# Fitting a minibinder to a WYL domain-containing protein

This site on a WYL domain-containing protein from Flavobacterium poses a problem of mixed chemistry. A helix, neighbouring strands and loops present aromatic and aliphatic side chains alongside charged ones. A binder must cover the oily surface while compensating any polar groups it removes from water.

Target sequence: MQIIKRAFEILPKKKKKIKLLYFNHVPDADSNDTIIIRYRFTNAIYYTLDGKDTFETRHVIMRPDSERKLLLTVHGFMRKSKYAITAMPNDVYITKLIGD

Starting minibinder, 87 residues: MSKEEFRKLIRKLAGEIIRRMIPELSDKEIKAMVNDIMRYIKDYSPEELREYFEVFIDVGKVILSPEKYRKAKEEALKVLKEFLESQ

A model of the two together, with the target as the first chain:
Amino acid sequence: MQIIKRAFEILPKKKKKIKLLYFNHVPDADSNDTIIIRYRFTNAIYYTLDGKDTFETRHVIMRPDSERKLLLTVHGFMRKSKYAITAMPNDVYITKLIGD
Amino acid sequence: MSKEEFRKLIRKLAGEIIRRMIPELSDKEIKAMVNDIMRYIKDYSPEELREYFEVFIDVGKVILSPEKYRKAKEEALKVLKEFLESQ
């Protein structure tokens, strides 16, 4: 209910450009095989992470053996921004993709 | 048409779209949501209403399963199109 109400209430306010506020990662205290990633954007309504639509800004991902890239699409009001989340065994970072 | 008549049509449009995108809401909850959004959109132009409700419909894909969303989107877009054509 709160997620639905929030999406509804913030739509008129989301006309401005999407901007990354922070991105970080932490070890998952519950599993050595997983990493927790977190992010926040201004003016975002919802996200598509690796093809899955979500309101969530916290995700548990499998720690990769080598490099793995996840596509993050940030959906705003009539706007989209695309990012690559690059996960490595000991680091995860985010890069804005040009073109869209 | 008067501003008041147009606003009544906007209320009806909003209720129809909300009902289709968020089917678990009661009639009371839909009324409350319509009242809330009218404070922001009551003076929108038809083009601004189109933009607002298209984004609202798009958000429905996060709420509904893919199969339910396909049907709800089609119905909501039809309601929106009919509203815009009457203007």
């Amino acid at each position: 209910m709160q997620i639905i109400k929030r999406a509804f209430e913030i739509l008129p306010k989301k006309k401005k450009k999407i901007k990354l506020l922070y991105f970080n990662h932490v070890p998952d205290a519950d599993s050595n095989d997983t990493i927790i990633i977190r992010y926040r954007f201004t003016n975002a309504i919802y996200y598509t992470l690796d093809g899955k639509d979500t309101f969530e800004t916290r995700h548990v991902i499998m720690r990769p053996d080598s490099e793995r890239k996840l596509l993050l699409t940030v959906h705003g009001f009539m706007r989209k921004s695309k990012y690559a989340i690059t996960a490595m065994p000991n680091d995860v970072y985010i890069t804005k993709l040009i073109g869209d | 048409m008067s501003k008041e008549e147009f606003r009544k049509l906007i209320r009806k449009l909003a209720g129809e779209i909300i009902r289709r995108m968020i089917p678990e809401l009661s009639d009371k909850e839909i009324k409350a949501m319509v009242n809330d959004i009218m404070r922001y959109i009551k003076d929108y132009s038809p083009e601004e209403l189109r933009e607002y409700f298209e984004v609202f419909i798009d958000v429905g894909k996060v709420i509904l399963s893919p199969e339910k969303y396909r049907k709800a989107k089609e119905e909501a877009l039809k309601v929106l199109k009919e509203f815009l054509e009457s203007q």

At the outset, binder helix 2 rests against target Phe8 and Pro12, while helix 3 spans target Leu11, Phe77, Met78, Tyr46 and Asp53 through Phe55. All structures and binding outcomes here come from computation, and none has been measured. Each design modifies the current lead, the best sequence so far, and is compared with it. Residues belong to the binder unless assigned to the target.

## Design 1: p.Ile18Leu/p.Tyr44Leu

Neither Ile18 in helix 1 nor loop residue Tyr44 has a lasting contact with the target. The variant is annotated as affinity-lowering in the prediction. No reliable binding mode emerges, and the contacts offer no explanation. The starting sequence remains the current lead.

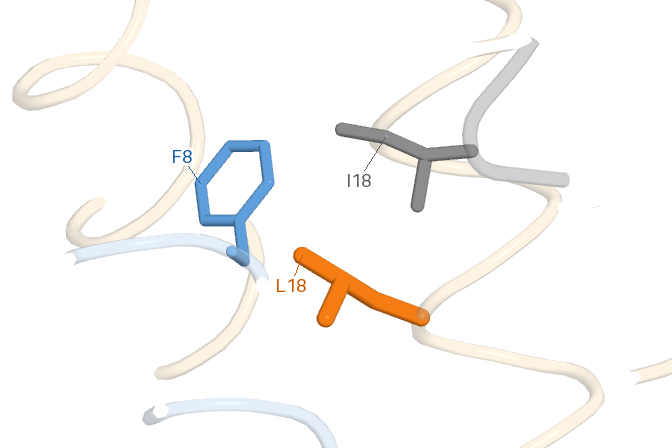
p.Ile18Leu near target Phe8, overlaid on the earlier pose, with the old side chain gray, the new one orange and the target blue. Throughout, dashed lines are the polar contacts of just the one model drawn; the text goes by what most predictions agree on, which may be fewer bonds.

## Design 2: p.Phe6Tyr/p.Ile18Leu/p.Gly60Val

Phe6 and Ile18 in helix 1 and Gly60 in helix 3 all lack consistent target partners. There is reason to expect that these substitutions make binding stronger. Leu18 now meets target Phe8, and Val55 gains target Leu11. Added nonpolar burial may help, but no single substitution can be credited, especially as Leu18 also appears in design 1. All three are carried forward.

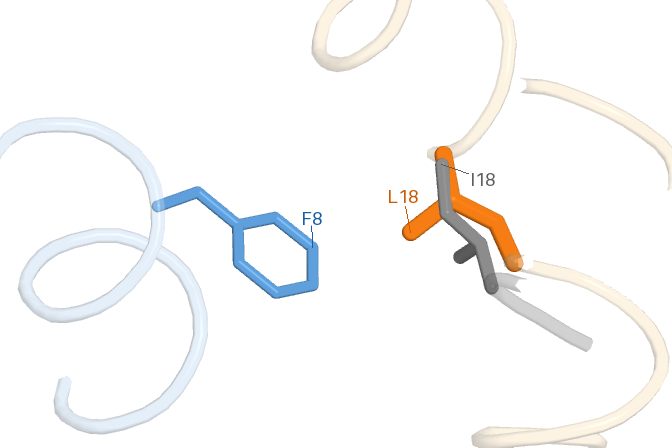
p.Ile18Leu beside target Phe8.

## Design 3: p.Asp58His

Asp58 in helix 3 only grazes target Tyr46. The predicted effect of histidine on affinity is strongly detrimental. The binder cannot be placed with confidence, perhaps because a bulky, mostly neutral ring is a poor replacement for a carboxylate here. Asp58 stays.

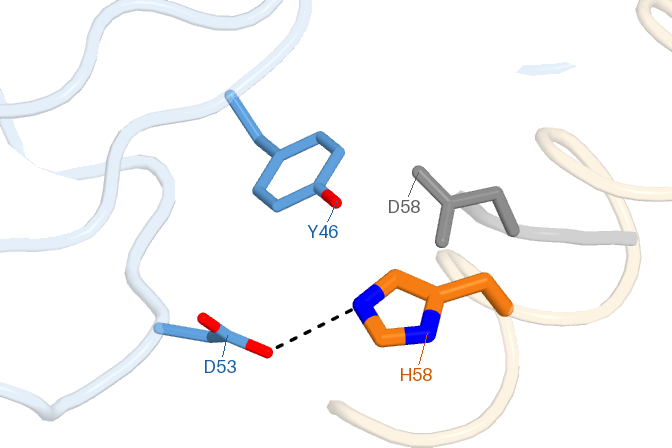
p.Asp58His with target Tyr46 and Asp53.

## Design 4: p.Ile22Phe/p.Val55Leu/p.Lys61Tyr

Loop residue Ile22 touches target Ile4. In helix 3, Val55 sits against target Leu11, Phe77 and Met78, while Lys61 lies along target Tyr46 and Asp53, hydrogen-bonding to the tyrosine. Much weaker binding is computed for the variant, with no dependable pose. Three larger side chains may crowd the interface, although their effects cannot be separated. None is kept.

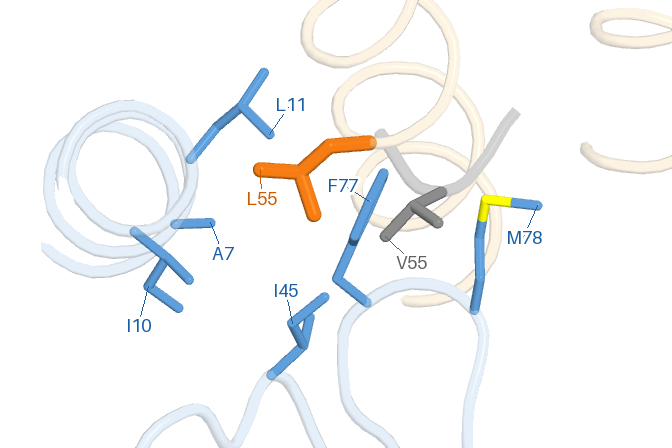
p.Val55Leu among target Leu11, Phe77, Met78 and their neighbours.

## Design 5: p.Val59Leu/p.Val62His

In helix 3, Val59 contacts target Ile45, Tyr46 and Phe55, and Val62 nestles against target Tyr46, Asp53, Thr54 and Phe55. Checked in silico, the pair looks like a major downgrade. No convincing complex results, suggesting that at least one position needs valine's compactness. Both valines stay.

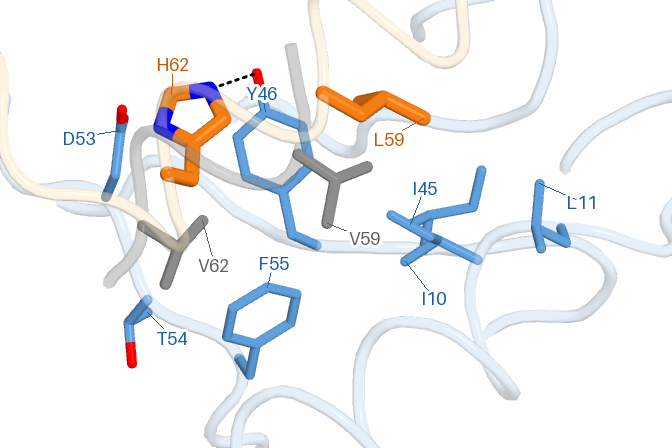
p.Val59Leu/p.Val62His near target Ile45, Tyr46 and Asp53 through Phe55.

## Design 6: p.Val62Leu

Here Val62 changes alone, in its niche between target Tyr46 and Asp53 through Phe55. As a result, predicted affinity decreases sharply, and the binder's placement becomes uncertain. Leucine is also hydrophobic, so its extra length or different branching is the likely difficulty. The current lead stands.

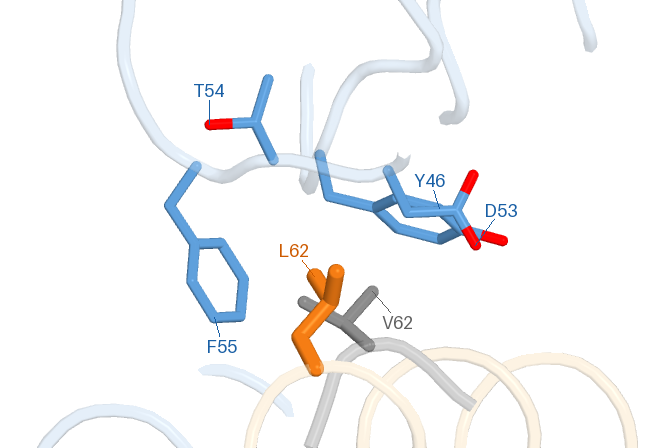
p.Val62Leu with target Tyr46, Asp53, Thr54 and Phe55.

## Design 7: p.Val62Ile

In the same niche, isoleucine preserves the branching of Val62 and adds one carbon. The variant is annotated as strongly affinity-lowering in the model. Ile62 keeps target Tyr46, Asp53 and Phe55 but loses Thr54, and Lys61 no longer rests on target Asp53. Even one added carbon seems to disturb the seating of helix 3, so valine is retained.

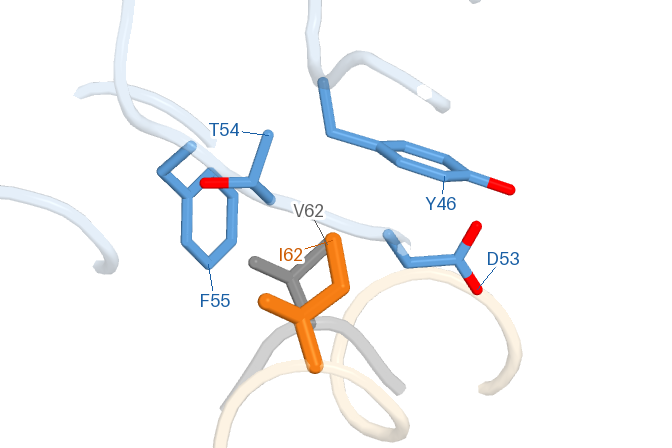
p.Val62Ile facing target Tyr46 and Asp53 through Phe55.

## Design 8: p.Lys61Phe

Lys61 hydrogen-bonds to target Tyr46 and lies against both that ring and target Asp53. There is reason to expect that phenylalanine makes binding far weaker. No trustworthy pose is found, plausibly because a phenyl ring offers neither a hydrogen-bond donor nor a positive charge beside the aspartate. Lys61 stays.

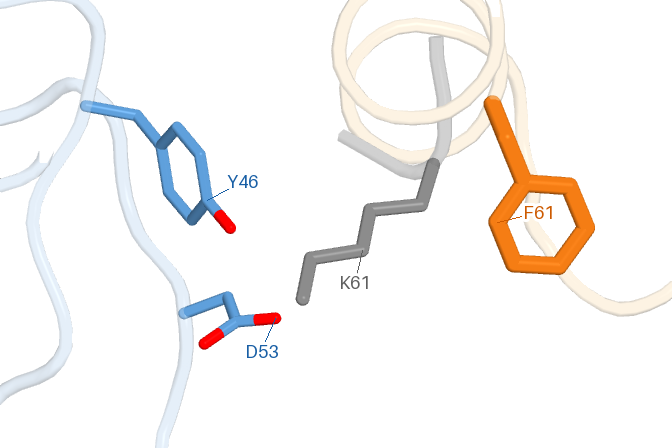
p.Lys61Phe beside target Tyr46 and Asp53.

## Design 9: p.Glu51Trp

Glu51 in helix 3 forms a salt bridge with target Lys15 and leans on target Phe77 and Met78. The modelled effect of tryptophan on affinity is severely detrimental. The bound arrangement is unresolved, but lost charge pairing and the bulk of the indole could both contribute. The substitution is dropped.

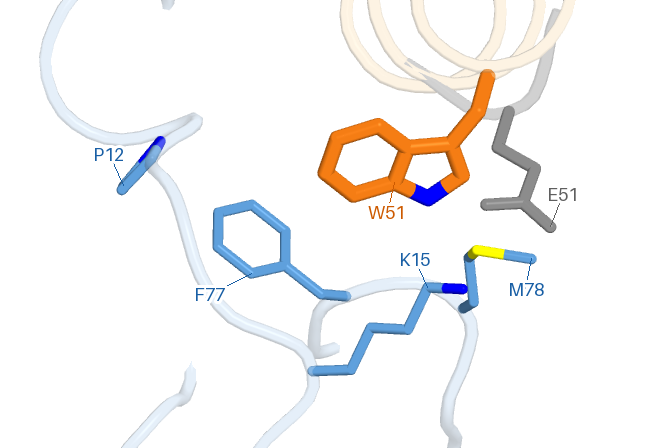
p.Glu51Trp with target Pro12, Lys15, Phe77 and Met78.

## Design 10: p.Asp58Glu

Asp58, in marginal contact with target Tyr46, is lengthened by a methylene group. Tighter binding is computed for this substitution. Glu58 both rests against target Tyr46 and hydrogen-bonds to it, so the extra reach probably brings the same carboxylate within range of the phenolic hydroxyl. This design becomes the current lead.

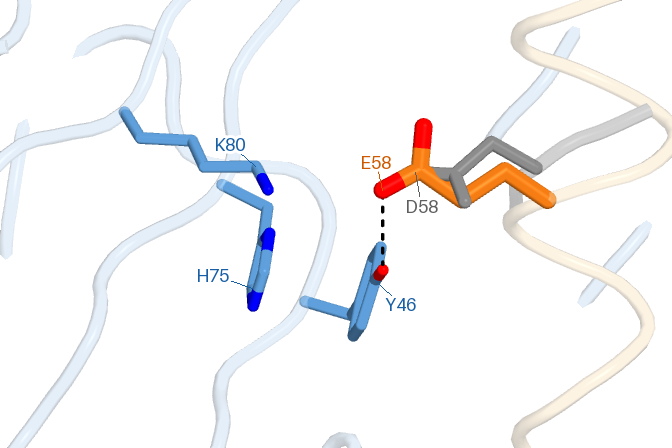
p.Asp58Glu with target Tyr46, His75 and Lys80.

## Design 11: p.Leu49Ile/p.Phe56Met

In helix 3, Leu49 has no regular target partner, whereas Phe56 contacts target Ile4 and Phe8. Checked in silico, the pair looks like an upgrade. Met56 merely brushes target Ala7 and Ile10, but the binder shifts. Ile22 trades target Ile4 for Ile3, Asp36 trades target Lys5 for Phe8, Tyr40 gains target Leu11, and Leu25 leaves target Met1. The benefit may lie in this overall reseating. Both substitutions are kept, their separate contributions unknown.

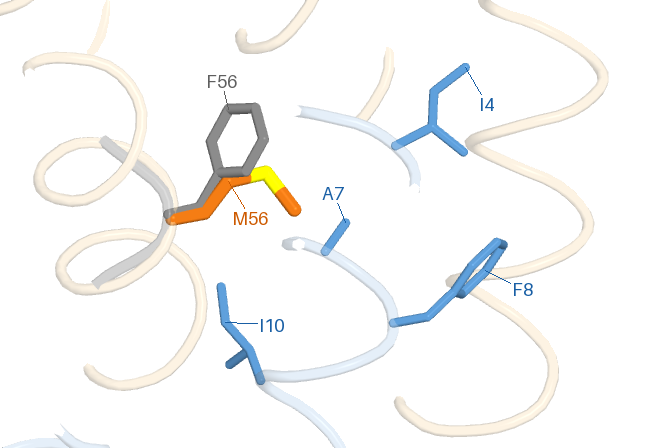
p.Phe56Met among target Ile4, Ala7, Phe8 and Ile10.

## Design 12: p.Lys61His

In the current lead, Lys61 has a salt bridge to target Asp53 as well as its hydrogen bond to target Tyr46. As a result of the substitution, expected affinity falls steeply. His61 touches both residues and hydrogen-bonds to the aspartate, but the salt bridge and the bond to the tyrosine vanish. The binder also moves, losing contacts with target Ile3, Ile10 and Leu11. Histidine apparently cannot replace lysine's charge and reach, and Lys61 stays.

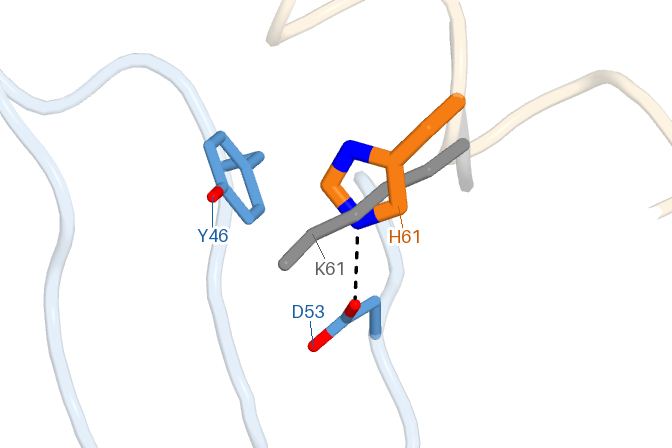
p.Lys61His next to target Tyr46 and Asp53.

## Design 13: p.Met56Tyr/p.Val62Met

Met56 skims target Ala7 and Ile10, and Val62 occupies its niche by target Tyr46 and Phe55. The prediction annotates this variant as strongly affinity-lowering, without a credible pose. That fits the apparent size limit at position 62, although Tyr56 may also contribute. Neither is adopted.

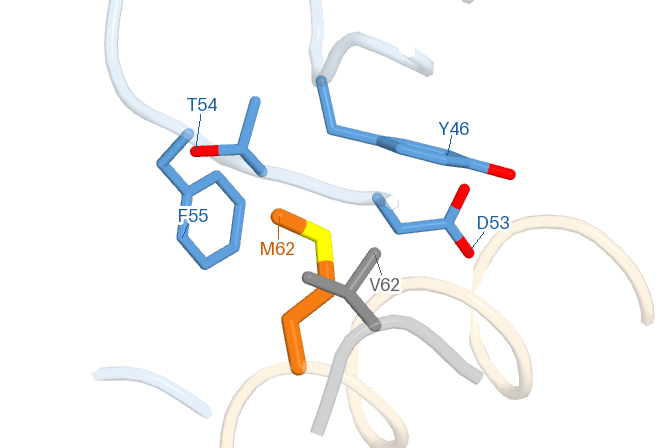
p.Val62Met against target Tyr46 and Asp53 through Phe55.

## Design 14: p.Met33Leu

Met33 in helix 2 lies on target Ile3 and Ile4. There is reason to expect that leucine makes binding weaker. Leu33 meets target Lys5 instead, and the binder shifts, exchanging several packing contacts and bringing Asp36 close to target Glu9. Repulsion between these carboxylates may be part of the cost. Met33 is retained.

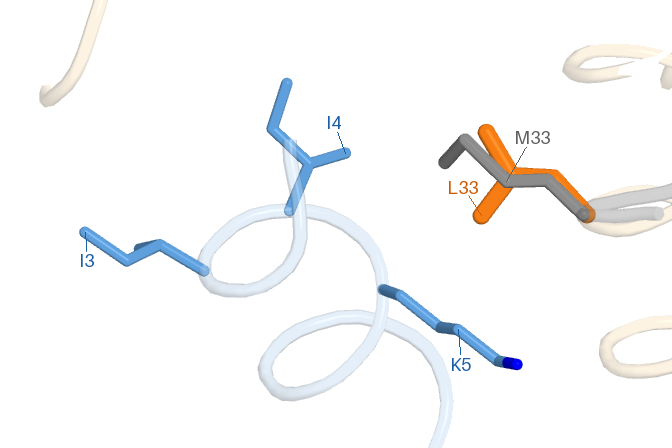
p.Met33Leu with target Ile3, Ile4 and Lys5.

## Design 15: p.Tyr44Met

Loop residue Tyr44 makes only glancing contact with target Lys14. The predicted effect of methionine on affinity is beneficial. Met44 settles on target Pro12, and in the shifted pose Leu18, Leu25 and Met33 gain target Phe8, Met1 and Lys5, respectively. Ile22, Met33 and Asp36 give up target Ile3, Ile4 and Phe8. A flexible, unbranched nonpolar chain may suit the proline ring, though the reseating could matter too. This design becomes the current lead.

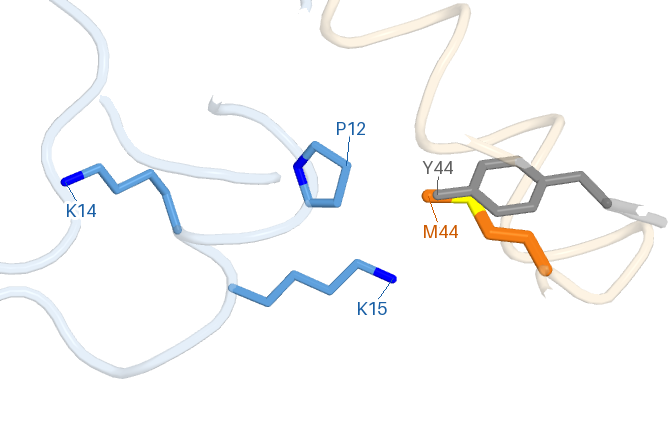
p.Tyr44Met near target Pro12, Lys14 and Lys15.

## Design 16: p.Tyr40Glu/p.Glu48Lys/p.Glu58Asp

Tyr40 in helix 2 covers target Phe8 and Glu9. In helix 3, Glu48 pairs with target Lys15 and Glu58 bonds to target Tyr46. Far weaker binding is computed for the variant, and its pose is indeterminate. Likely liabilities include like charges facing target Glu9 and Lys15, and shorter reach at position 58. The current lead stands.

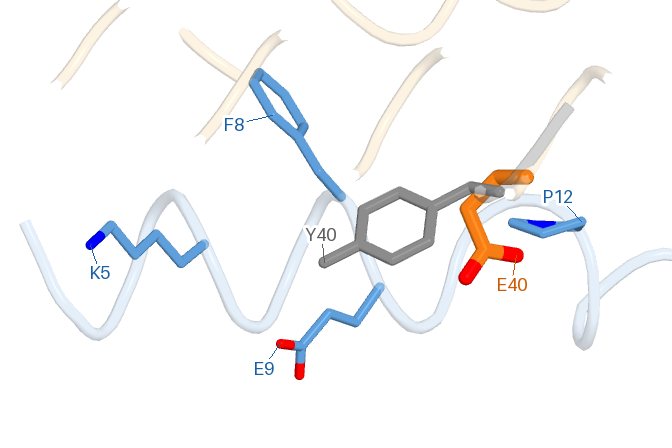
p.Tyr40Glu with target Lys5, Phe8, Glu9 and Pro12.

## Design 17: p.Glu51Ala/p.Glu58Asp/p.Lys61Leu

Glu51 rests on target Phe77 and Met78, Glu58 bonds to target Tyr46, and Lys61 pairs with target Asp53. Checked in silico, the combination looks like a large downgrade. No reliable complex is obtained, possibly because helix 3 surrenders packing, reach and charge pairing together. All three substitutions are discarded.

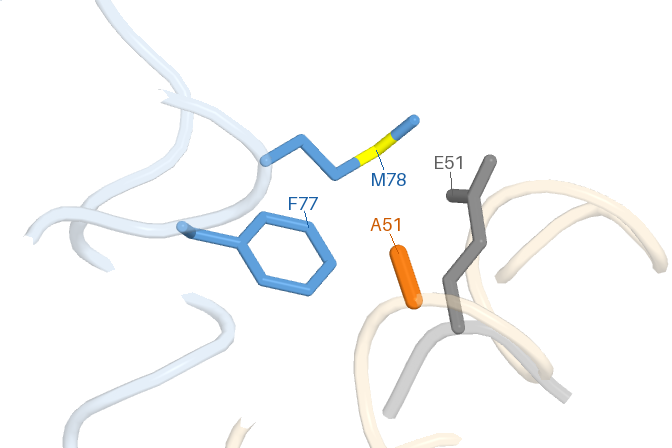
p.Glu51Ala beside target Phe77 and Met78.

## Design 18: p.Leu25Tyr/p.Glu54Gln/p.Glu58Arg

Loop residue Leu25 contacts target Met1, Glu54 in helix 3 just reaches target Met78, and Glu58 bonds to target Tyr46. As a result of these substitutions, modelled affinity decreases greatly, leaving no well-defined pose. Charge reversal at position 58 is a plausible cause, but it is not tested alone. The current lead is unchanged.

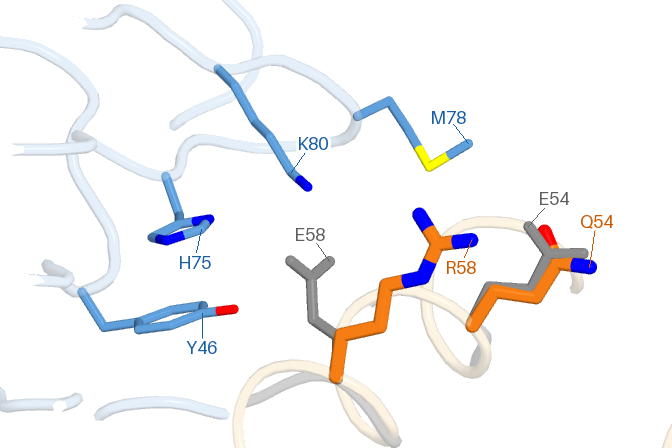
p.Glu54Gln/p.Glu58Arg overlaid on the earlier pose, with target Tyr46, His75, Met78 and Lys80.

## Design 19: p.Leu18Phe/p.Ile22Val/p.Glu58Thr

Leu18 touches target Phe8, Ile22 grazes target Met1, and Glu58 bonds to target Tyr46. The variant is annotated computationally as strongly affinity-lowering. Phe18 keeps its partner, Val22 lightly touches target Met1 and Ile4, and Thr58 meets the tyrosine without a hydrogen bond. Val55 loses target Phe77 and Met78, and Val59 loses target Phe8. These losses seem to outweigh new contacts from Ile37 to target Phe8 and from Glu47 and Glu51 to target Met78. The variant is set aside.

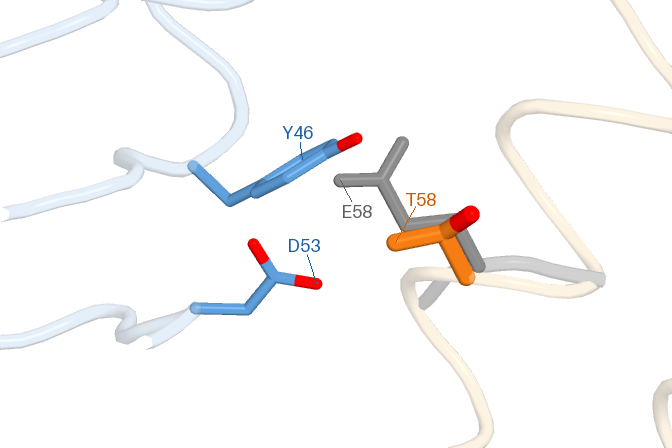
p.Glu58Thr with target Tyr46 and Asp53, the old binder overlaid on the new pose.

## The resulting binder

The best overall is design 15, which carries p.Phe6Tyr/p.Ile18Leu/p.Tyr44Met/p.Leu49Ile/p.Phe56Met/p.Asp58Glu/p.Gly60Val. It is predicted to bind far better than the start, through a confidently modelled interface.

Final sequence: MSKEEYRKLIRKLAGEILRRMIPELSDKEIKAMVNDIMRYIKDMSPEEIREYFEVMIEVVKVILSPEKYRKAKEEALKVLKEFLESQ

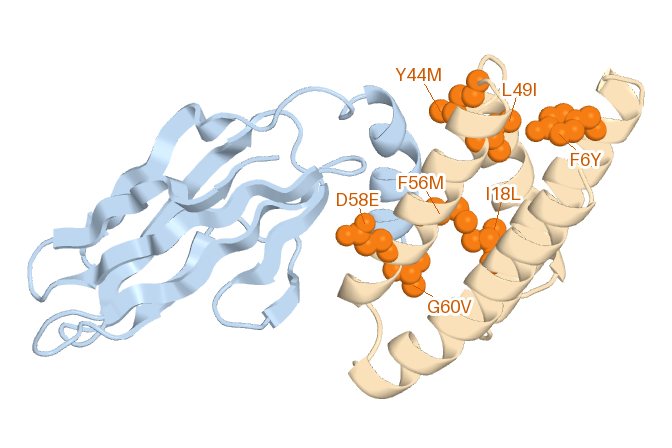
The final complex, with the target pale blue, the binder pale orange and side chains that differ from the start as orange spheres.

## What this target wants

The predictions favor compact nonpolar side chains along helix 3. Val55 meets target Leu11, Phe77 and Met78, Val59 meets target Ala7, Phe8, Ile45 and Phe55, and Val62 fits against target Tyr46 and Asp53 through Phe55. The evidence is firmest at position 62, since the other two valines are replaced only in combinations.

Beside this strip, they favor long, charged side chains: Glu58 to hydrogen-bond with target Tyr46, Lys61 to pair with target Asp53, Glu51 to lie on target Phe77 and Met78, and, less directly tested, Glu48 to pair with target Lys15. The target helix takes hydrophobic cover, with Leu18, Met33, Tyr40, Met56 and Val60 around its Phe8, and Met44 and Tyr52 on its Pro12.

The predictions argue against enlarging Val62, placing rings at positions 51, 58 or 61, shortening Glu58, replacing Met33 with leucine and, more tentatively, bringing like charges near target Glu9 or Lys15.